User: What surface does this 72-residue minibinder cover on its target, a PEP-CTERM sorting domain-containing protein from Roseateles?

Target: MKFKTLSSLSSLFMLGWLAVLGPANASPITYEFSGVVASDTAERGWQQFTGSFSFDSVALDAIADPSTAAYAHAGAPWGMSVSFDGGPALLLDSSFNMLVSNDLQGADQWGALAQNGSGSEVFSLSLIDVSASVFDSDALPLGGLTLGNFSFNSFRYESADAELQGQLGSLYCVAGCEAQPPVPVPEPGSLALVAAGLVAMLLRRQGSGR

Starting binder: MRRAFSRIDYRQARRELDEIYDKYLDGEYDSEEEMREAFHDLIKEAAKKNSDEVFAAFLEAYRDLMLDLLRQ

Here is the predicted structure of the unmutated complex.
Amino acid sequence: MKFKTLSSLSSLFMLGWLAVLGPANASPITYEFSGVVASDTAERGWQQFTGSFSFDSVALDAIADPSTAAYAHAGAPWGMSVSFDGGPALLLDSSFNMLVSNDLQGADQWGALAQNGSGSEVFSLSLIDVSASVFDSDALPLGGLTLGNFSFNSFRYESADAELQGQLGSLYCVAGCEAQPPVPVPEPGSLALVAAGLVAMLLRRQGSGR
Amino acid sequence: MRRAFSRIDYRQARRELDEIYDKYLDGEYDSEEEMREAFHDLIKEAAKKNSDEVFAAFLEAYRDLMLDLLRQ
């Protein structure tokens, strides 16, 4: 029986870290955005949208890819709110997940995907720079999302009977971007060493119990 | 600001990426790293052989697949 790779152990270790440290101190970052509808398969007549999203500035990367990170959020205070043409807000805060790619085949990207509690409504934003000149890493871009730096921007809204697409006209941070860049968490070297040692000893002695 | 890419290009890109993920679930790759390399190769070919609009569609489709997997 072979263990897959060191990255598998690193992923397990990272999950163990989250369990040991508990929830990080939440530090919300909020952006506001607006844009226009370019296509609408349901012919709802919506022409414009405005909205906001909030995310945790200390969220952890959930995937093991050197060029791409993903950051998951569920429930308040995180998520997205969108209004079409000044209508009632769509609350898309059941799941709000972001992805950042740095130099993925020559492109940088940031994207977000938000959905409501039933998953019946999905709203996504996409920013792509095909010259890979926006990001230095796949870390959360806390204050660095500026529409003019990207070669592409788009939104998509999907429901059971509608698919809308179009572009952002504005995107700007309204809260939290200057207050707390990701502070390097002091490494709890002793805790990390103890946790790593315990995992290694369990793996050597008995194989997987869990 | 650039326009959104076509839904046809996005849906095609999504189908090609989903096929790679399905092969991984069927055990056709030895590791998650091999699957990831296949995703990157597909995106590389899209960047080389297509307009920037089609390449952007592949990047968005890749993003959506990764975020869908995170939601599970």

Expert: It covers a face of strands and adjoining loops, mainly with its third helix. There the target mixes hydrophobic Leu99, Leu104, Ile128 and Phe152 with polar Ser124, Ser126, Ser154 and Arg156. All structures and binding effects discussed here are computed, not measured.

User: Does R36F+E53Q+L59I+D64E weaken or strengthen the grip?

Expert: Neither, by prediction, so the starting design remains the incumbent, the best so far. Binder Ile59 keeps leucine's packing on target Leu104 and Ile128. Binder Glu64 keeps the salt bridge to target Arg156 and adds a hydrogen bond to Ser124. Lost salt bridges to target Glu163 may offset that gain.

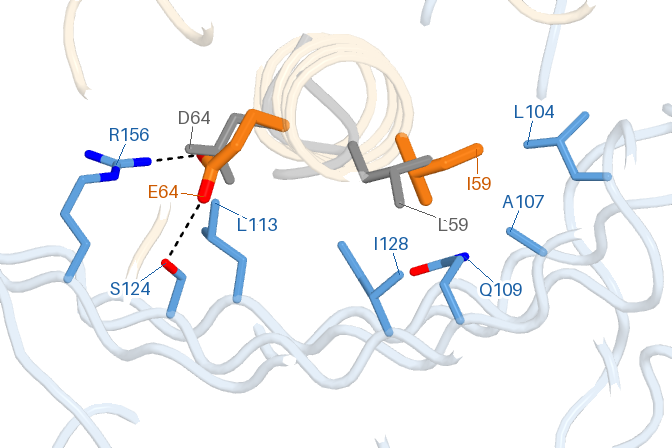
L59I+D64E, with old side chains gray, new ones orange and target residues blue, including Leu104, Ile128 and Arg156. Each close-up shows one of several predicted models, with close polar atoms joined by dashes; only those that persist from model to model count as bonds in the text.

User: Classify binding with D30S+F55N+E60V+D64M as increased, decreased or unchanged.

Expert: Sharply decreased in the prediction, with no reliable placement. The binder gives up Phe55's ring, which rests on target Val130, and the acids that pair with target Arg156. Either loss could matter, while binder Asp30 has no steady contact to lose.

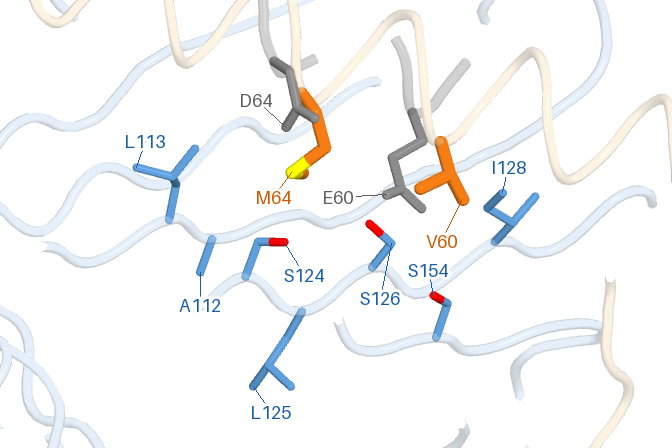
E60V+D64M near target Leu113, Ser126 and Ser154.

User: Would dropping M1G mean missing a better binder?

Expert: No, it is predicted to bind about the same. Glycine loses methionine's packing on target Asn153, which apparently contributes little.

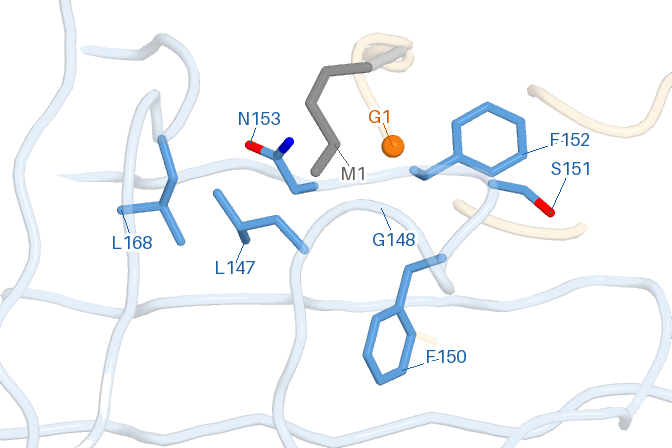
M1G near target Phe152 and Asn153.

User: True or false: F55Y+Y62H binds less tightly than the incumbent.

Expert: True, as modelled. Binder Tyr55 gains a hydrogen bond to the target's Gln105 backbone but leaves Ala107. The shorter binder His62 loses tyrosine's hydrogen bond to target Asp65 and its packing on Leu104. That seems the likelier cost, though neither mutation is isolated.

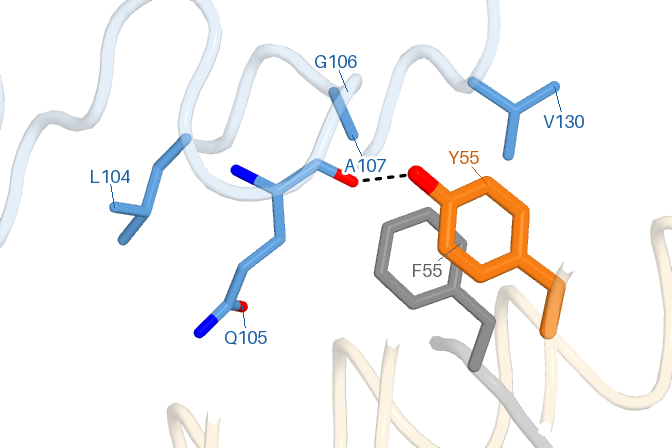
F55Y near target Gln105, Ala107 and Val130.

User: Does F5R+E60T loosen or tighten the grip?

Expert: It loosens the predicted grip. Binder position 5, in the opening loop, goes from marginal contact to nothing steady. Binder Thr60 hydrogen-bonds to target Ser126 but lacks glutamate's links to Ser154 and Arg156, so lost reach and charge may be responsible.

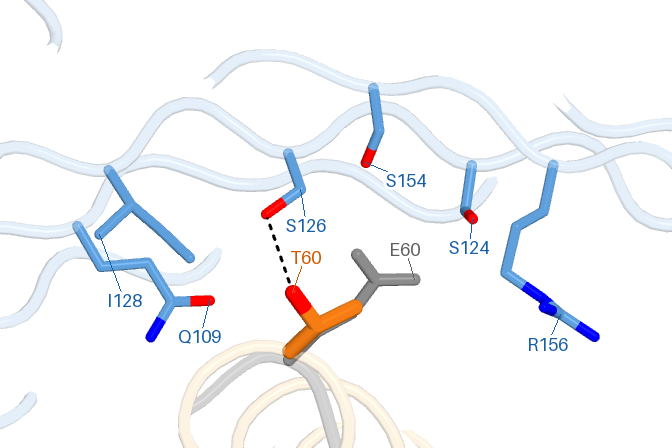
E60T near target Ser126, Ser154 and Arg156.

User: How would you classify the effect of R63K on binding?

Expert: A large predicted increase, and this variant becomes the incumbent. On the third helix, arginine lies against target Leu99 and Gly111 and bonds to the Leu125 backbone, but sits near the target's positive Arg156. Lysine keeps those contacts and adds hydrogen bonds to target Ser124 and Ser126, without that close approach of like charges. Its compact amine probably fits this polar spot better than arginine's broad tip.

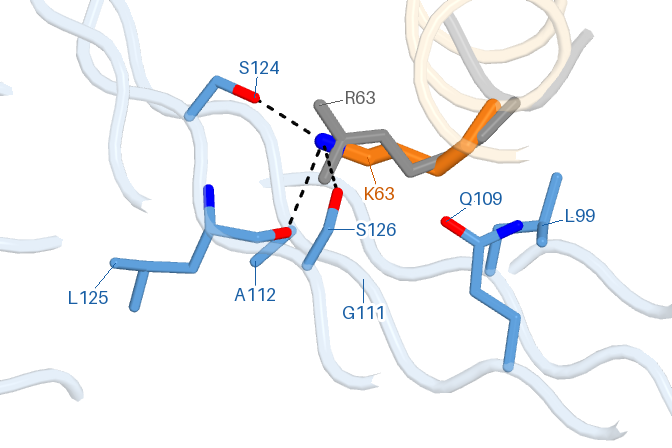
R63K near target Leu99, Ser124, Leu125 and Ser126.

User: I'm tempted to drop R2Y+D68N. Would I miss an improvement?

Expert: No, computed binding is about level. Binder position 2 trades a backbone hydrogen bond to target Gln167 for packing on Asn153, and position 68 still only grazes the target.

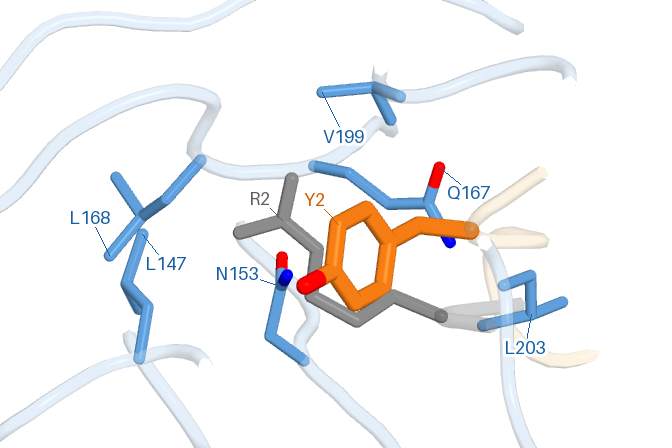
R2Y near target Asn153 and Gln167, with the old binder laid onto the new pose.

User: True or false: E60F+L67V weakens binding.

Expert: True, and the predicted loss is large. Binder Phe60 spreads onto target Ile128 and Phe152 but cannot keep the hydrogen bond to Ser154. Binder Leu67 spans target Asn97, Met98, Leu99, Ala112 and Leu113, whereas the shorter valine reaches only Leu113. The binder shifts, and either mutation could be responsible.

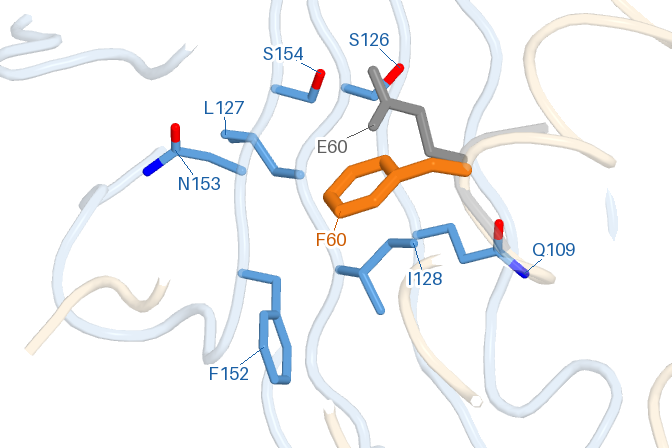
E60F near target Ile128, Phe152 and Ser154.

User: Does R2P weaken or strengthen the grip?

Expert: Neither, in the model. Proline exchanges the backbone bond to target Gln167 for packing on Leu147, Phe152 and Asn153, and binder Arg3 gains backbone pairing with the target. Hydrogen bonds lost to target Ser39 and Ala64 may cancel the benefit.

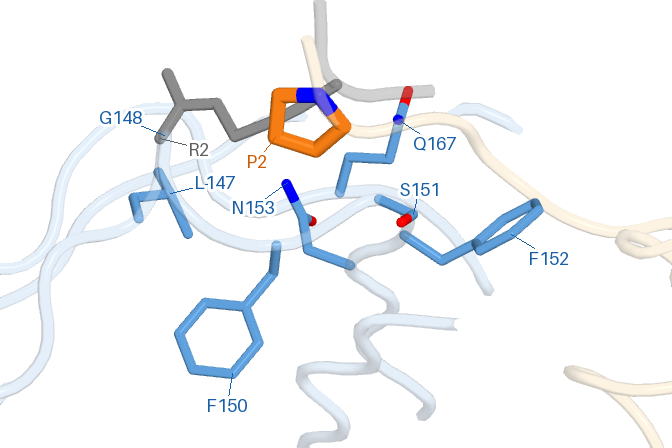
R2P near target Leu147, Phe152 and Asn153.

User: Is binding increased, decreased or unchanged with Y10R+L67K?

Expert: Greatly decreased by prediction, leaving no dependable pose. Binder Tyr10, on the first helix, leans on target Arg156, where arginine could be repelled. Lysine at binder position 67 brings charge to a largely nonpolar contact. Both are plausible causes.

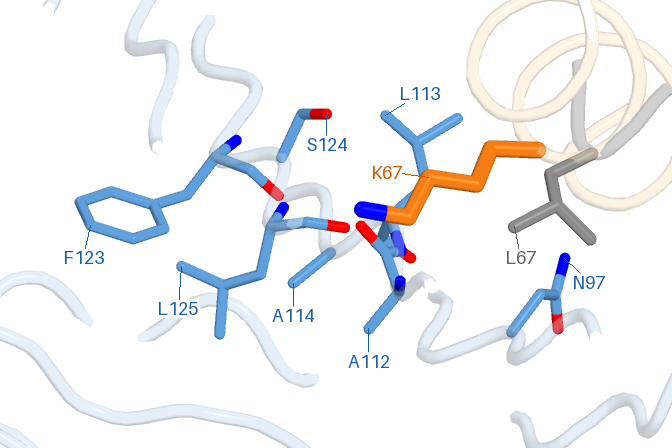
L67K near target Asn97 and Leu113, with the variant laid onto the earlier pose.

User: Would skipping R3K+F5V mean missing a better binder?

Expert: Yes, it is predicted to bind better and becomes the incumbent. Binder Lys3 keeps arginine's packing on target Phe152 and pairs its backbone with those of Ser151 and Asn153. The smaller binder Val5 still touches target Ser154. The loop may settle better along the strand, but neither mutation alone can be credited.

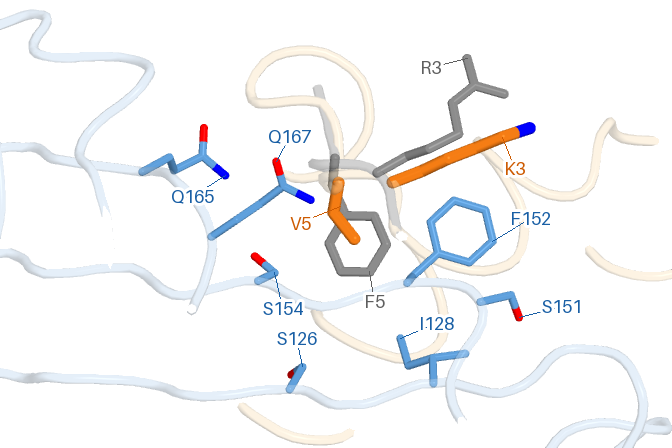
R3K+F5V near target Ser151, Phe152 and Ser154.

User: True or false: R2P+H40Q+D68E+R71A binds less tightly than the incumbent.

Expert: False; modelled binding is tighter, and all four mutations carry forward. Binder Pro2 keeps the backbone bond to target Gln167, while binder Glu68 trades a hydrogen bond to target Gln115 for packing on Leu113. Binder positions 40 and 71 lose hydrogen bonds to target Asp65 and Gln115, respectively. These contacts do not explain the gain.

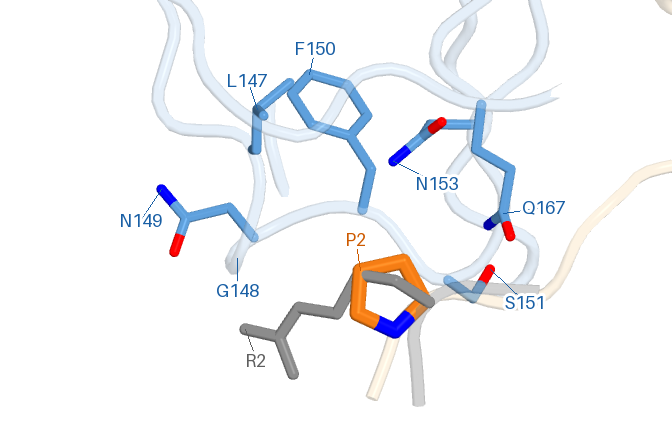
R2P near target Leu147, Asn153 and Gln167.

User: What does R7V+D64N do to the grip?

Expert: The expected grip is essentially unchanged. Binder Val7 leaves target Thr41 but stays on Gln165. Binder Asn64 stays on target Leu113 without the hydrogen bond to Ser124, suggesting that an acid is optional here.

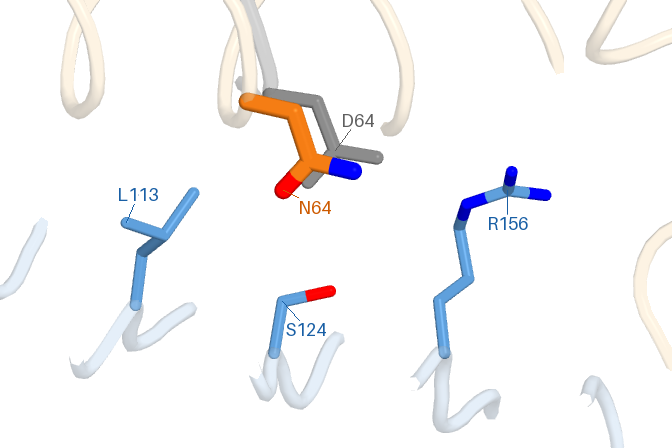
D64N near target Leu113, Ser124 and Arg156.

User: Classify the effect of R36Q.

Expert: Predicted binding is about unchanged. Binder Arg36, on the second helix, only brushes target Ala64 and Asp65, so glutamine's lack of steady contact probably costs little.

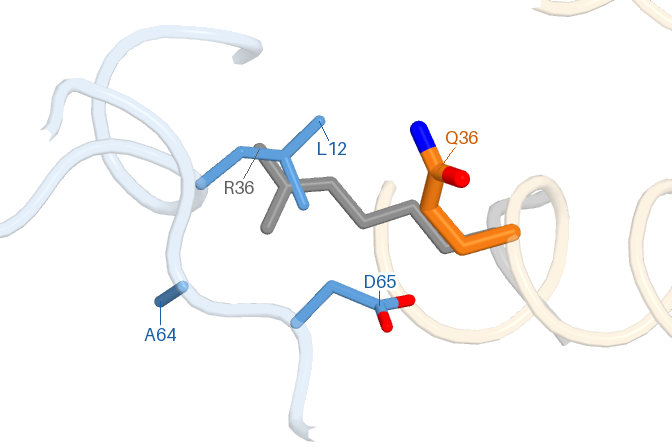
R36Q near target Ala64 and Asp65.

User: If I drop A47L+K63E, do I miss a better binder?

Expert: No, predicted binding falls steeply. The binder moves, and its position 47 loses contact with target Gln105. Binder Glu63 merely grazes target Ser124, forfeiting lysine's packing and hydrogen bonds. A carboxylate cannot donate those bonds, a likely cause, though A47L may contribute.

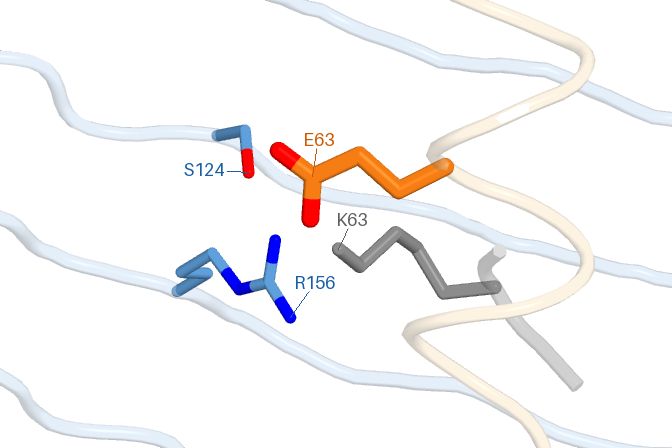
K63E near target Ser124 and Arg156, with the old binder laid onto the new pose.

User: True or false: R7Q+K63L binds less tightly.

Expert: True, by prediction, and the pose changes. Binder Gln7 swaps packing on target Thr41 and Gln165 for a hydrogen bond to Ser39. Binder Leu63 packs much as lysine does but loses the bonds to target Leu125 and Ser126. Filling the space seems insufficient, although the mutations are not separated.

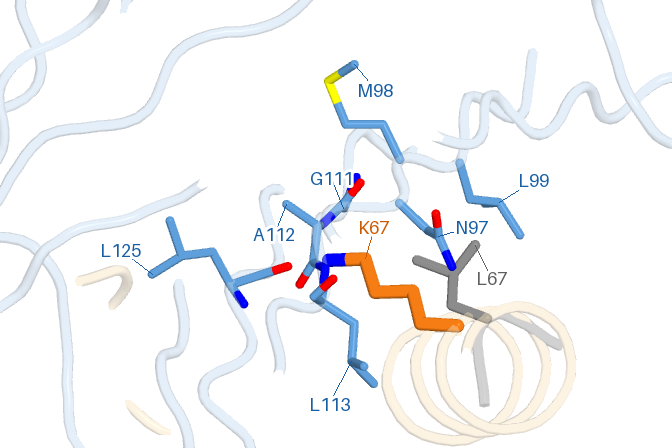
L67K, a separate variant, near target Leu99 and Leu113.

User: Does A4Q+R7L weaken or strengthen the grip?

Expert: Neither, as computed.

User: Go back to the comparison that follows A47L+K63E, so the variants come in their proper order. True or false: L67K alone binds less tightly than the incumbent.

Expert: True, predicted binding is far weaker, with no trustworthy pose. This isolates the binder's position 67: leucine's seat against target Met98, Leu99 and Leu113 appears unsuited to a charged side chain.

User: And then R7Q+K63L: weaker or stronger?

Expert: Weaker by prediction, as described, plausibly because leucine has no amine to bond with target Leu125 and Ser126. The incumbent stays.

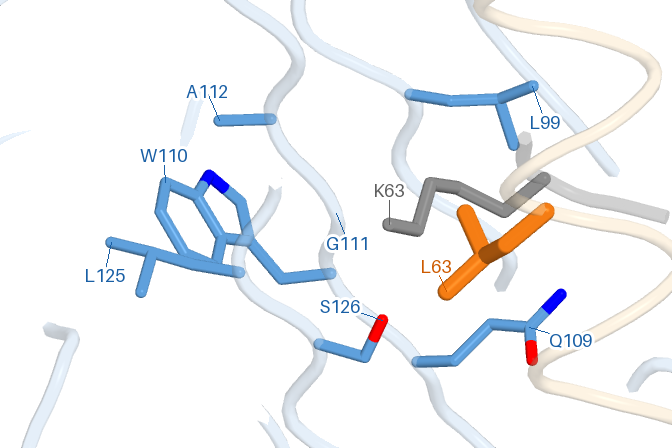
K63L near target Leu99, Leu125 and Ser126.

User: Classify A4Q+R7L, with its contacts.

Expert: Predicted binding is about unchanged. Binder Gln4 extends alanine's packing on target Gln167 to Gly166. Binder Leu7 leaves target Thr41 but gains a backbone hydrogen bond to Gln165. Binder Glu60 loses its bond to target Ser154, so gains and losses may balance.

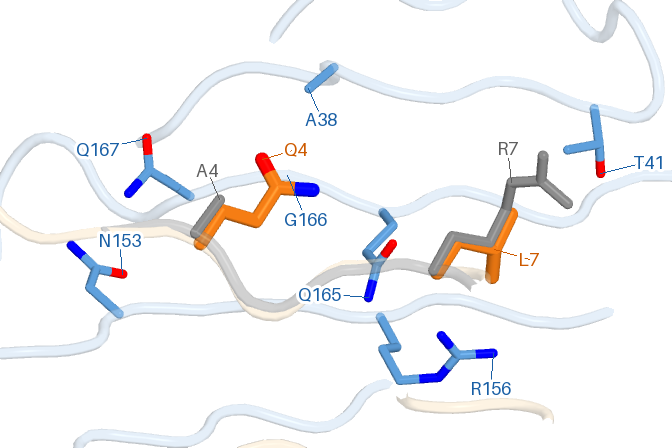
A4Q+R7L near target Thr41, Gln165 and Gln167, with the old binder laid onto the new pose.

User: Which design is best overall, and what does this target want?

Expert: The best carries R2P+R3K+F5V+H40Q+R63K+D68E+R71A and is predicted to bind far better than the start.

Its sequence: MPKAVSRIDYRQARRELDEIYDKYLDGEYDSEEEMREAFQDLIKEAAKKNSDEVFAAFLEAYKDLMLELLAQ

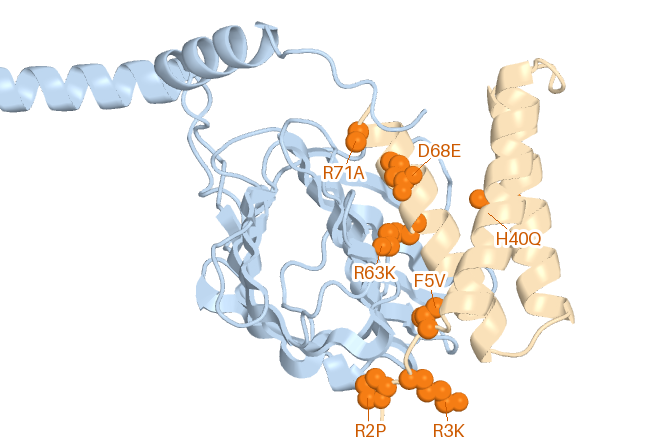
The final complex, with the target pale blue, the binder pale orange and mutated side chains as orange spheres.

The predictions favor a third helix with Lys63 bonding to target Ser126 and the Leu125 backbone, and hydrophobic Leu67 against target Leu99 and Leu113. Single mutations support both choices. Combined mutations suggest keeping binder Phe55, Glu60 and Tyr62, and an opening loop whose backbone pairs with target Ser151 and Asn153.

Binder positions 1, 2 and 36 tolerate the changes tried, and position 59 accepts leucine or isoleucine. The predictions disfavor lysine at 67 and variants with arginine, glutamate or leucine in place of Lys63.